# Single edits to a minibinder against a Bacillales alpha/beta fold hydrolase

The starting design is a 94-residue minibinder that sets a five-stranded sheet and its loops against a largely helical surface of the target, an alpha/beta fold hydrolase from Bacillales. All structures and outcomes here are computed rather than measured and may not reflect real binding.

Target sequence: MMSNNRALCYDEVGQGEEIVFVHGYISDRRIWSQVREHWYDSGHLFFPTLEGFWEDSLEFRESNFSVDNHIEDIVDFLEKVCTPPVHLVGWSYGASLVLLVAARRPDLVKSVFAYEPGISSFVLDKKILQQIQRDRVEMAGPAIGAVKAGNTKEAVKYIVNGACNREGVFEDFDEELKQRFFDNASTVPLMFTERSAPNLPASSEDLKRILCPVTISYGEYARPAYRLVAKEAAKIIPNSIIQIIPGAMHVVPVTSPEIFLQKIIEHLSGVDRRAVSNGK

Starting design: DIIEELAKKYGLDLEDPEAKKAIEEFKKAYKEFLEDKSPFNSLVETFKKGDTKLTMGFSDEGLTIIYTQKDGDKKTDYTATQKDGEISFEKEEN

This is the structural model for those sequences.
Amino acid sequence: MMSNNRALCYDEVGQGEEIVFVHGYISDRRIWSQVREHWYDSGHLFFPTLEGFWEDSLEFRESNFSVDNHIEDIVDFLEKVCTPPVHLVGWSYGASLVLLVAARRPDLVKSVFAYEPGISSFVLDKKILQQIQRDRVEMAGPAIGAVKAGNTKEAVKYIVNGACNREGVFEDFDEELKQRFFDNASTVPLMFTERSAPNLPASSEDLKRILCPVTISYGEYARPAYRLVAKEAAKIIPNSIIQIIPGAMHVVPVTSPEIFLQKIIEHLSGVDRRAVSNGK
Amino acid sequence: DIIEELAKKYGLDLEDPEAKKAIEEFKKAYKEFLEDKSPFNSLVETFKKGDTKLTMGFSDEGLTIIYTQKDGDKKTDYTATQKDGEISFEKEEN
Repeated sequence: MMSNNRALCYDEVGQGEEIVFVHGYISDRRIWSQVREHWYDSGHLFFPTLEGFWEDSLEFRESNFSVDNHIEDIVDFLEKVCTPPVHLVGWSYGASLVLLVAARRPDLVKSVFAYEPGISSFVLDKKILQQIQRDRVEMAGPAIGAVKAGNTKEAVKYIVNGACNREGVFEDFDEELKQRFFDNASTVPLMFTERSAPNLPASSEDLKRILCPVTISYGEYARPAYRLVAKEAAKIIPNSIIQIIPGAMHVVPVTSPEIFLQKIIEHLSGVDRRAVSNGK
Repeated sequence: DIIEELAKKYGLDLEDPEAKKAIEEFKKAYKEFLEDKSPFNSLVETFKKGDTKLTMGFSDEGLTIIYTQKDGDKKTDYTATQKDGEISFEKEEN
């Protein structure tokens, strides 16, 4: 039991309020390199890599590749490495994780910036849920086909292009960036074959437990599923706002890093005002 | 049969032998998933011929069937979704 909670690999820079950046599927802490390089505000930034992603291969077990274990690893990281409460910034899968961490442990979280979270288990409106499900089938189909054929590198390309809802996005990346995604290609089958207890997509009641200021963000070119999830989550999370990022696609940390980090900093600068207003 | 109900509701043509084969293969895969015999937690199968595309998917959230018909620049999607025994239908033009 105790040996299942491994210390996450992470980078840290800066001083000030603590901000933890949680990456998405098919990536690792390197996805934040442009955000880190162009950061222009105060802050003590932490960039952990979740269990099972590059470069965490030494003691990885496929049974540990799950939402619940990733949440527990983040909670442990916040308690042992940080000085909670802290700000959480999540992208994609990481956006879903930071919302779930804030719901489970609101005592650890000062604010959440969640870009294009994918969880939809909380959606109560039947018509909206069907629209989300339809869009997900269209997004995931080519990648699932590549996984079934054993073509994990092709699956990476399909996931990136599908999530961005645009052909050619992955192909236009330089070779170093493509290789960073390919370093995580072995995780793609786990996304579609994991049969462990997935009792953690959040319910609507879980989202109501998130008391801190939340910004739920999506890009101007977001797929319908991400946009609809964001809008529905904002109706449920008590202290939340929507932030649409002009010109942005799903893989925003590498395609539009400057405006992305600007919106993160705008969120952070407003947290104290939003927390006092909600508390009254 | 959610696929047949979708076709009947909107007058969609599923008589193509290759489409019928794809439908039967999908139904077999879904049955295996319901019986906990599938390695996948989700699956999507697509059949495309000419101006017609049929997309069939399942996951823990249920079934989604999308029949897409193109007519020049117009694209019509006919969607059936089944969750917990309830079937919903939608028609969308783009």

Binder V44, T55 and T64 gather around target V137, while binder I66, D77, T79 and E92 surround target R134. A binder loop carrying F40 and N41 lies along target M191 to E194, and binder F33 and D36 meet the adjacent target R195. Binder E45, E61 and E86 form salt bridges with target K148, R136 and K126, respectively. Each design is compared with the current lead, initially this starting design.

## 1. E90→L

The E90→L design is predicted to bind the target about as strongly as the current lead. On binder strand 5, the glutamate only grazes target K127 and Q131, and the leucine only grazes target Q130. A hydrophobic side chain probably finds too little to bury here. The edit is not kept.

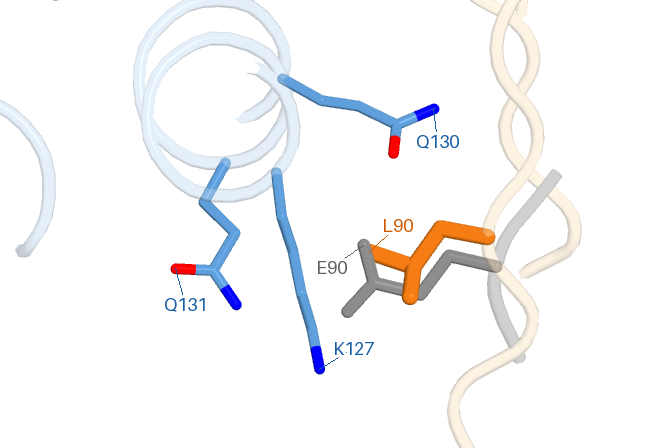
E90→L near target K127, Q130 and Q131, with the old side chain in gray, the new one in orange and target residues in blue. The close-ups each come from a single predicted structure, whose polar contacts are dashed; a bond that most other predictions lack is treated as absent in the text.

## 2. T81→S

The change T81→S is computed to be neutral for binding. Threonine and serine both rest against target Q130 from strand 4, suggesting that the threonine methyl group adds little. Elsewhere, binder L43 loses its packing against target K148 without evident cost. The lead is unchanged.

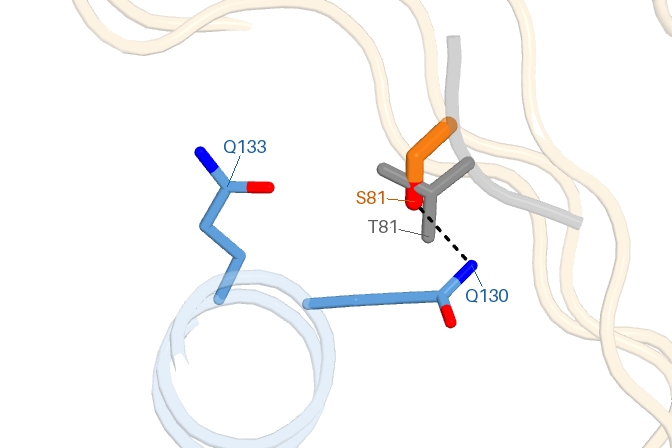
T81→S with target Q130 and Q133.

## 3. E61→D

Consider E61→D, which leaves predicted binding about the same. The shorter acid in this binder loop keeps the hydrogen bond to target S120 and the salt bridge with target R136. It adds packing and a backbone hydrogen bond to target Q133, but these bring no clear advantage. E61 stays.

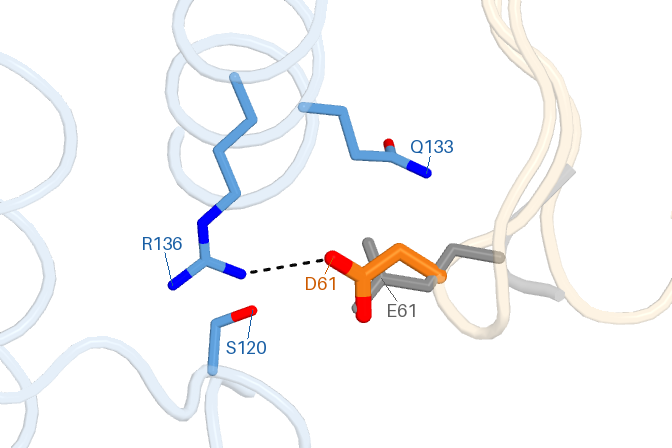
E61→D with target S120, Q133 and R136.

## 4. F33→Q

With F33→Q in the binder, predicted binding worsens. F33, on helix 2, lies against target R195, and an aromatic ring suits the flat guanidinium group and aliphatic stem of arginine. Losing that surface may explain the result, although the variant cannot be placed reliably on the target, so the glutamine's contacts are unknown. F33 stays.

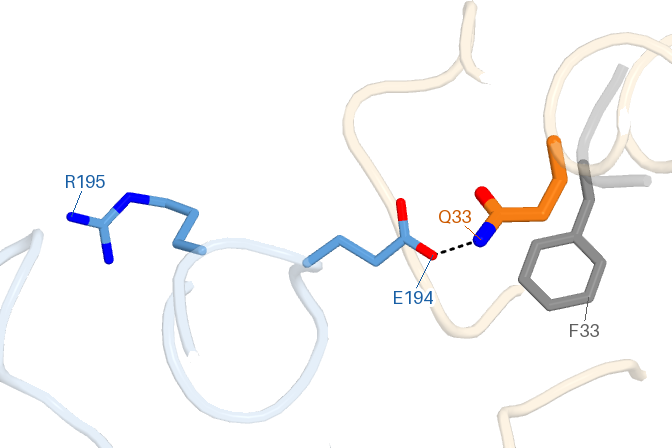
F33→Q with target E194 and R195.

## 5. F40→W

The F40→W design is expected to gain affinity for the target. Phenylalanine in this binder loop contacts target K148 and T193; tryptophan keeps both and also reaches target V147 and F192. The larger ring appears to span the gap between target helix and loop more fully, outweighing the lost packing of binder L43 against target K148. This design becomes the current lead.

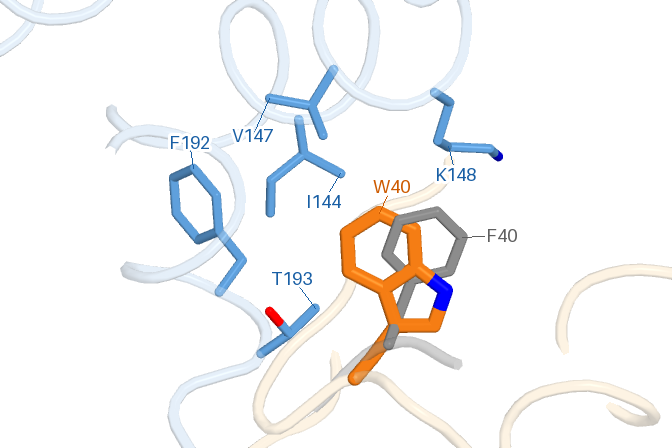
F40→W with target I144, V147, K148, F192 and T193.

## 6. T64→Q

The T64→Q design is predicted to bind far less strongly than the current lead. T64 sits on strand 3, in the middle of the sheet, against target V137. The variant yields no trustworthy bound arrangement, so the cause is uncertain. A long, polar amide may be a poor substitute for a compact, β-branched side chain beside a hydrophobic valine. The edit is dropped.

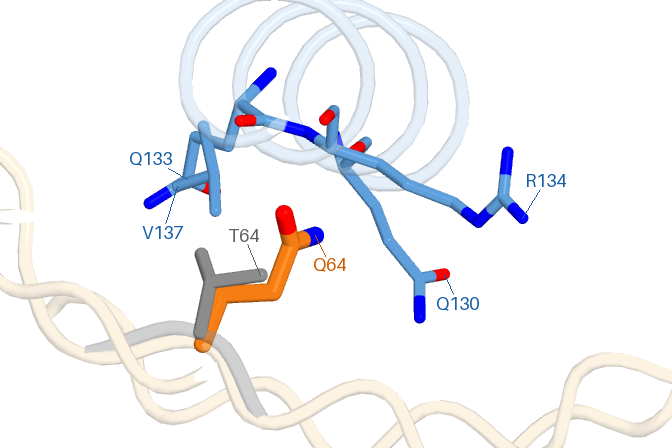
T64→Q, superimposed on the earlier design's pose, with target Q130, Q133, R134 and V137.

## 7. S42→L

The change S42→L is computed to be strongly stabilizing for binding. The loop serine scarcely reaches target I144 and F192, whereas leucine packs against both, probably covering a hydrophobic patch that a small hydroxyl group leaves open.

Other contacts shift too. Binder W40 trades target V147 for I144, the backbone of binder V44 gains a hydrogen bond to target K148, and binder T64 meets target R134, while binder T55 leaves target V137. The current lead now carries F40→W + S42→L.

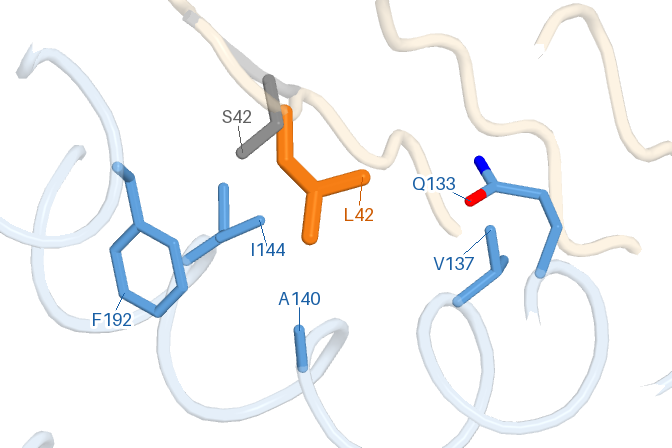
S42→L with target Q133, V137, A140, I144 and F192.

## 8. W40→F

Consider the reversal W40→F, which greatly hurts predicted binding. Tryptophan contacts target I144, K148, F192 and T193, but phenylalanine retains only T193. Binder L42 therefore does not appear to make the larger ring redundant, and the two may cover target I144 and F192 together. W40 stays.

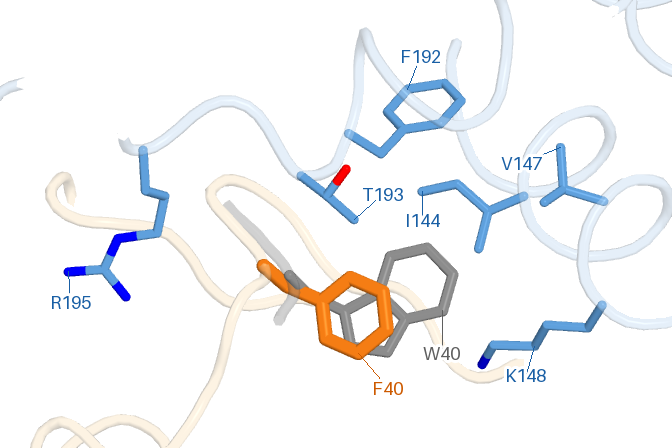
W40→F with target I144, V147, K148, F192, T193 and R195.

## 9. T81→F

With T81→F in the binder, predicted binding improves. Threonine packs only against target Q130, while the ring extends across target L129, Q130 and Q133. Since serine makes little difference here, the gain plausibly comes from covering more of the helix.

Binder E61 also gains packing against target S120 and hydrogen bonds to target Q133 and the S121 backbone. Binder T64 loses its packing against target V137, and binder T79 its hydrogen bond to target R134. The edit joins the current lead.

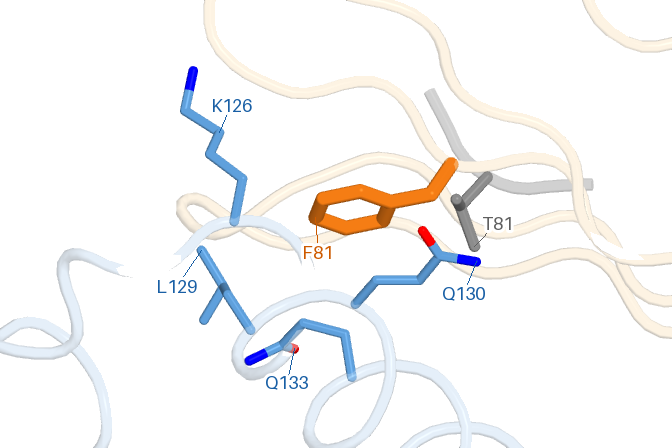
T81→F with target K126, L129, Q130 and Q133.

## 10. E92→Q

The E92→Q design is expected to keep roughly the affinity of the current lead. Removing the charge on strand 5 reduces a salt bridge with target R134 to a glancing contact. That bridge seems dispensable, perhaps because binder D77 also pairs with the arginine. The edit is not kept.

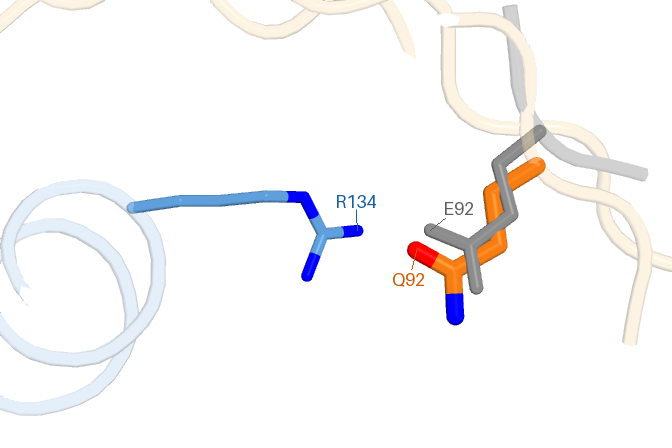
E92→Q with target R134.

## 11. L43→Q

The L43→Q design is predicted to bind about as strongly as the current lead. Leucine on strand 1 only brushes target I144 and K148, whereas glutamine forms a hydrogen bond to K148. Such a bond may do little more than replace bonds to water. L43 stays.

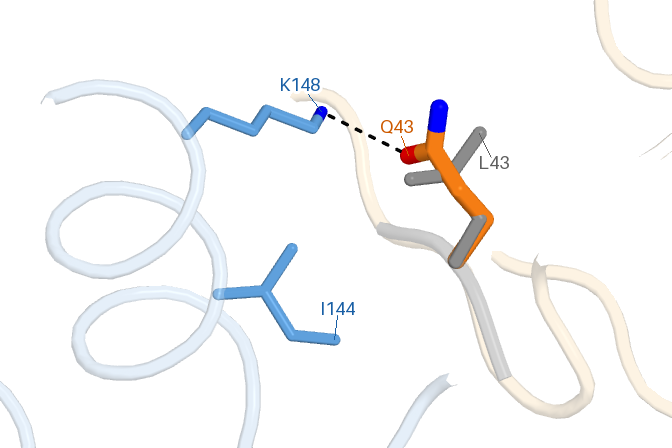
L43→Q with target I144 and K148.

## 12. V44→F

The change V44→F is computed to be strongly destabilizing for binding. Valine on strand 1 fits against target V137, G141 and I144, and its backbone bonds to target K148. Phenylalanine reaches target R136 and A140 and keeps V137 and I144, but loses G141 and the hydrogen bond.

Binder E61 also loses its hydrogen bond to target Q133, and binder T64 and I66 lose packing against target R134 and E138, respectively. Glycine lets a partner approach a helix closely, so the bulky ring probably pushes the sheet out of place. V44 stays.

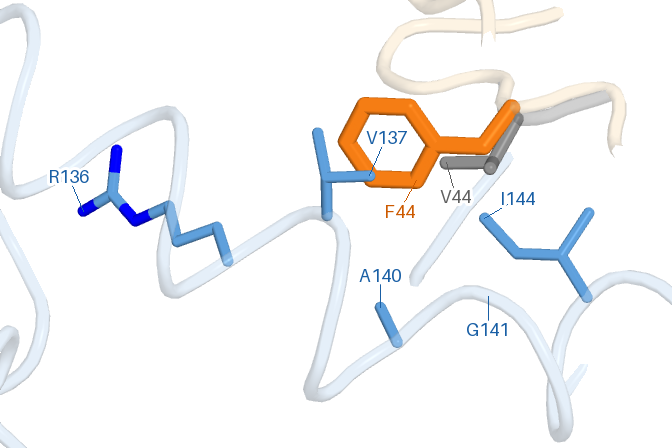
V44→F with target R136, V137, A140, G141 and I144.

## 13. N41→F

Consider N41→F, which hurts predicted binding. The loop asparagine forms hydrogen bonds to the backbone of target M191 and E194. Phenylalanine lies against target M191, F192 and T193 and preserves the main-chain bond with F192, but cannot make the amide's bonds. Packing apparently does not compensate for them. N41 stays.

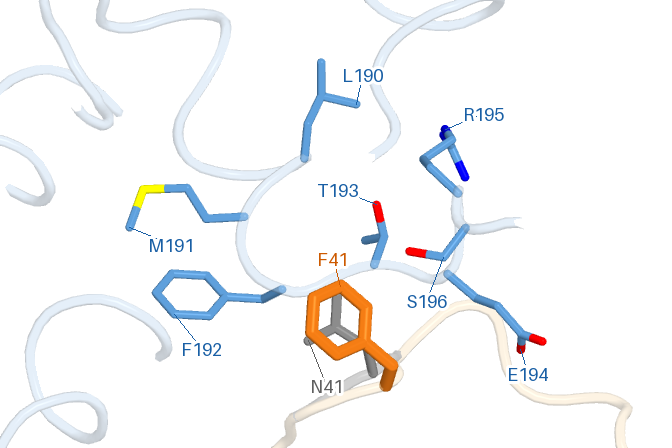
N41→F with target L190 through S196.

## 14. T64→I

With T64→I in the binder, predicted binding improves. In the current lead, threonine packs only against target R134; isoleucine contacts target Q133, R134 and V137. Unlike glutamine, it retains the β-branching that suits a strand and adds nonpolar surface, which may explain their opposite outcomes.

Binder L42 and T55 gain packing against target R136 and V137, respectively, and the backbone of binder G62 bonds to target Q133. Binder E61 gives up its hydrogen bond to target S120 and its contacts with Q133. The edit is kept.

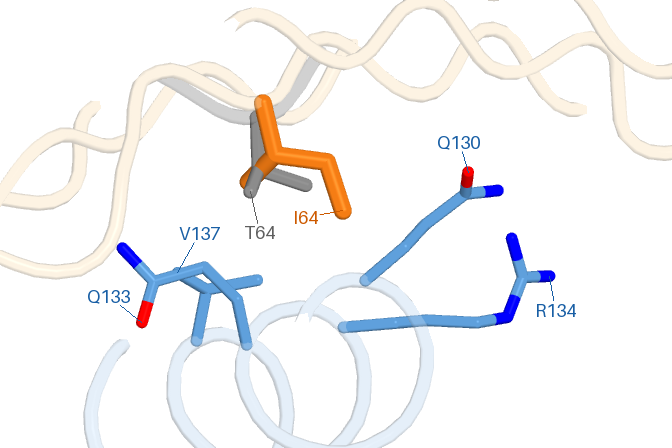
T64→I with target Q130, Q133, R134 and V137.

## The resulting design

The best design overall carries F40→W + S42→L + T64→I + T81→F. It is predicted to bind far better than the starting design, and its interface is modelled with confidence.

Final sequence: DIIEELAKKYGLDLEDPEAKKAIEEFKKAYKEFLEDKSPWNLLVETFKKGDTKLTMGFSDEGLIIIYTQKDGDKKTDYTAFQKDGEISFEKEEN

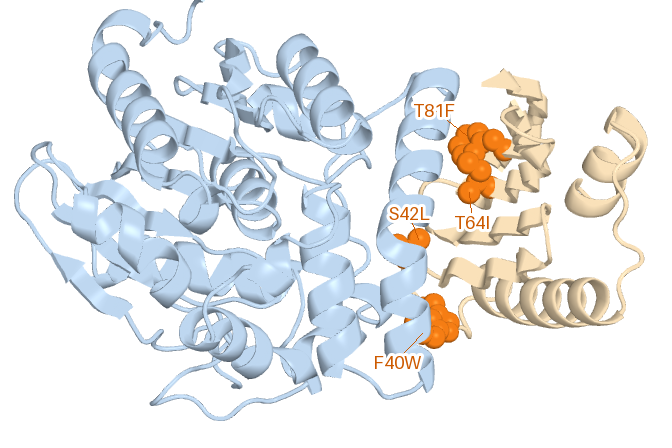
The whole final complex, with the target in pale blue, the binder in pale orange and side chains that differ from the start as orange spheres.

## What the target wants from a binder

The predictions favor hydrophobic side chains sized to each site. In the binder loop, tryptophan at 40 and leucine at 42 cover target I144 and F192. On the sheet, compact valine at 44 fits over target G141, β-branched isoleucine at 64 meets target V137, and phenylalanine at 81 lies across target L129, Q130 and Q133.

They also favor keeping binder N41 for its bonds to the target backbone and binder F33 against target R195. Acidic binder residues pair with target K126, K127, R134, R136, K148 and R195 in the final model, although not every salt bridge appears necessary. Binder positions 43, 61, 90 and 92 tolerate the one edit tried at each.

The predictions argue against a smaller ring at binder position 40, a bulky ring at 44, an aromatic in place of the amide at 41, and glutamine at the packing positions 33 and 64.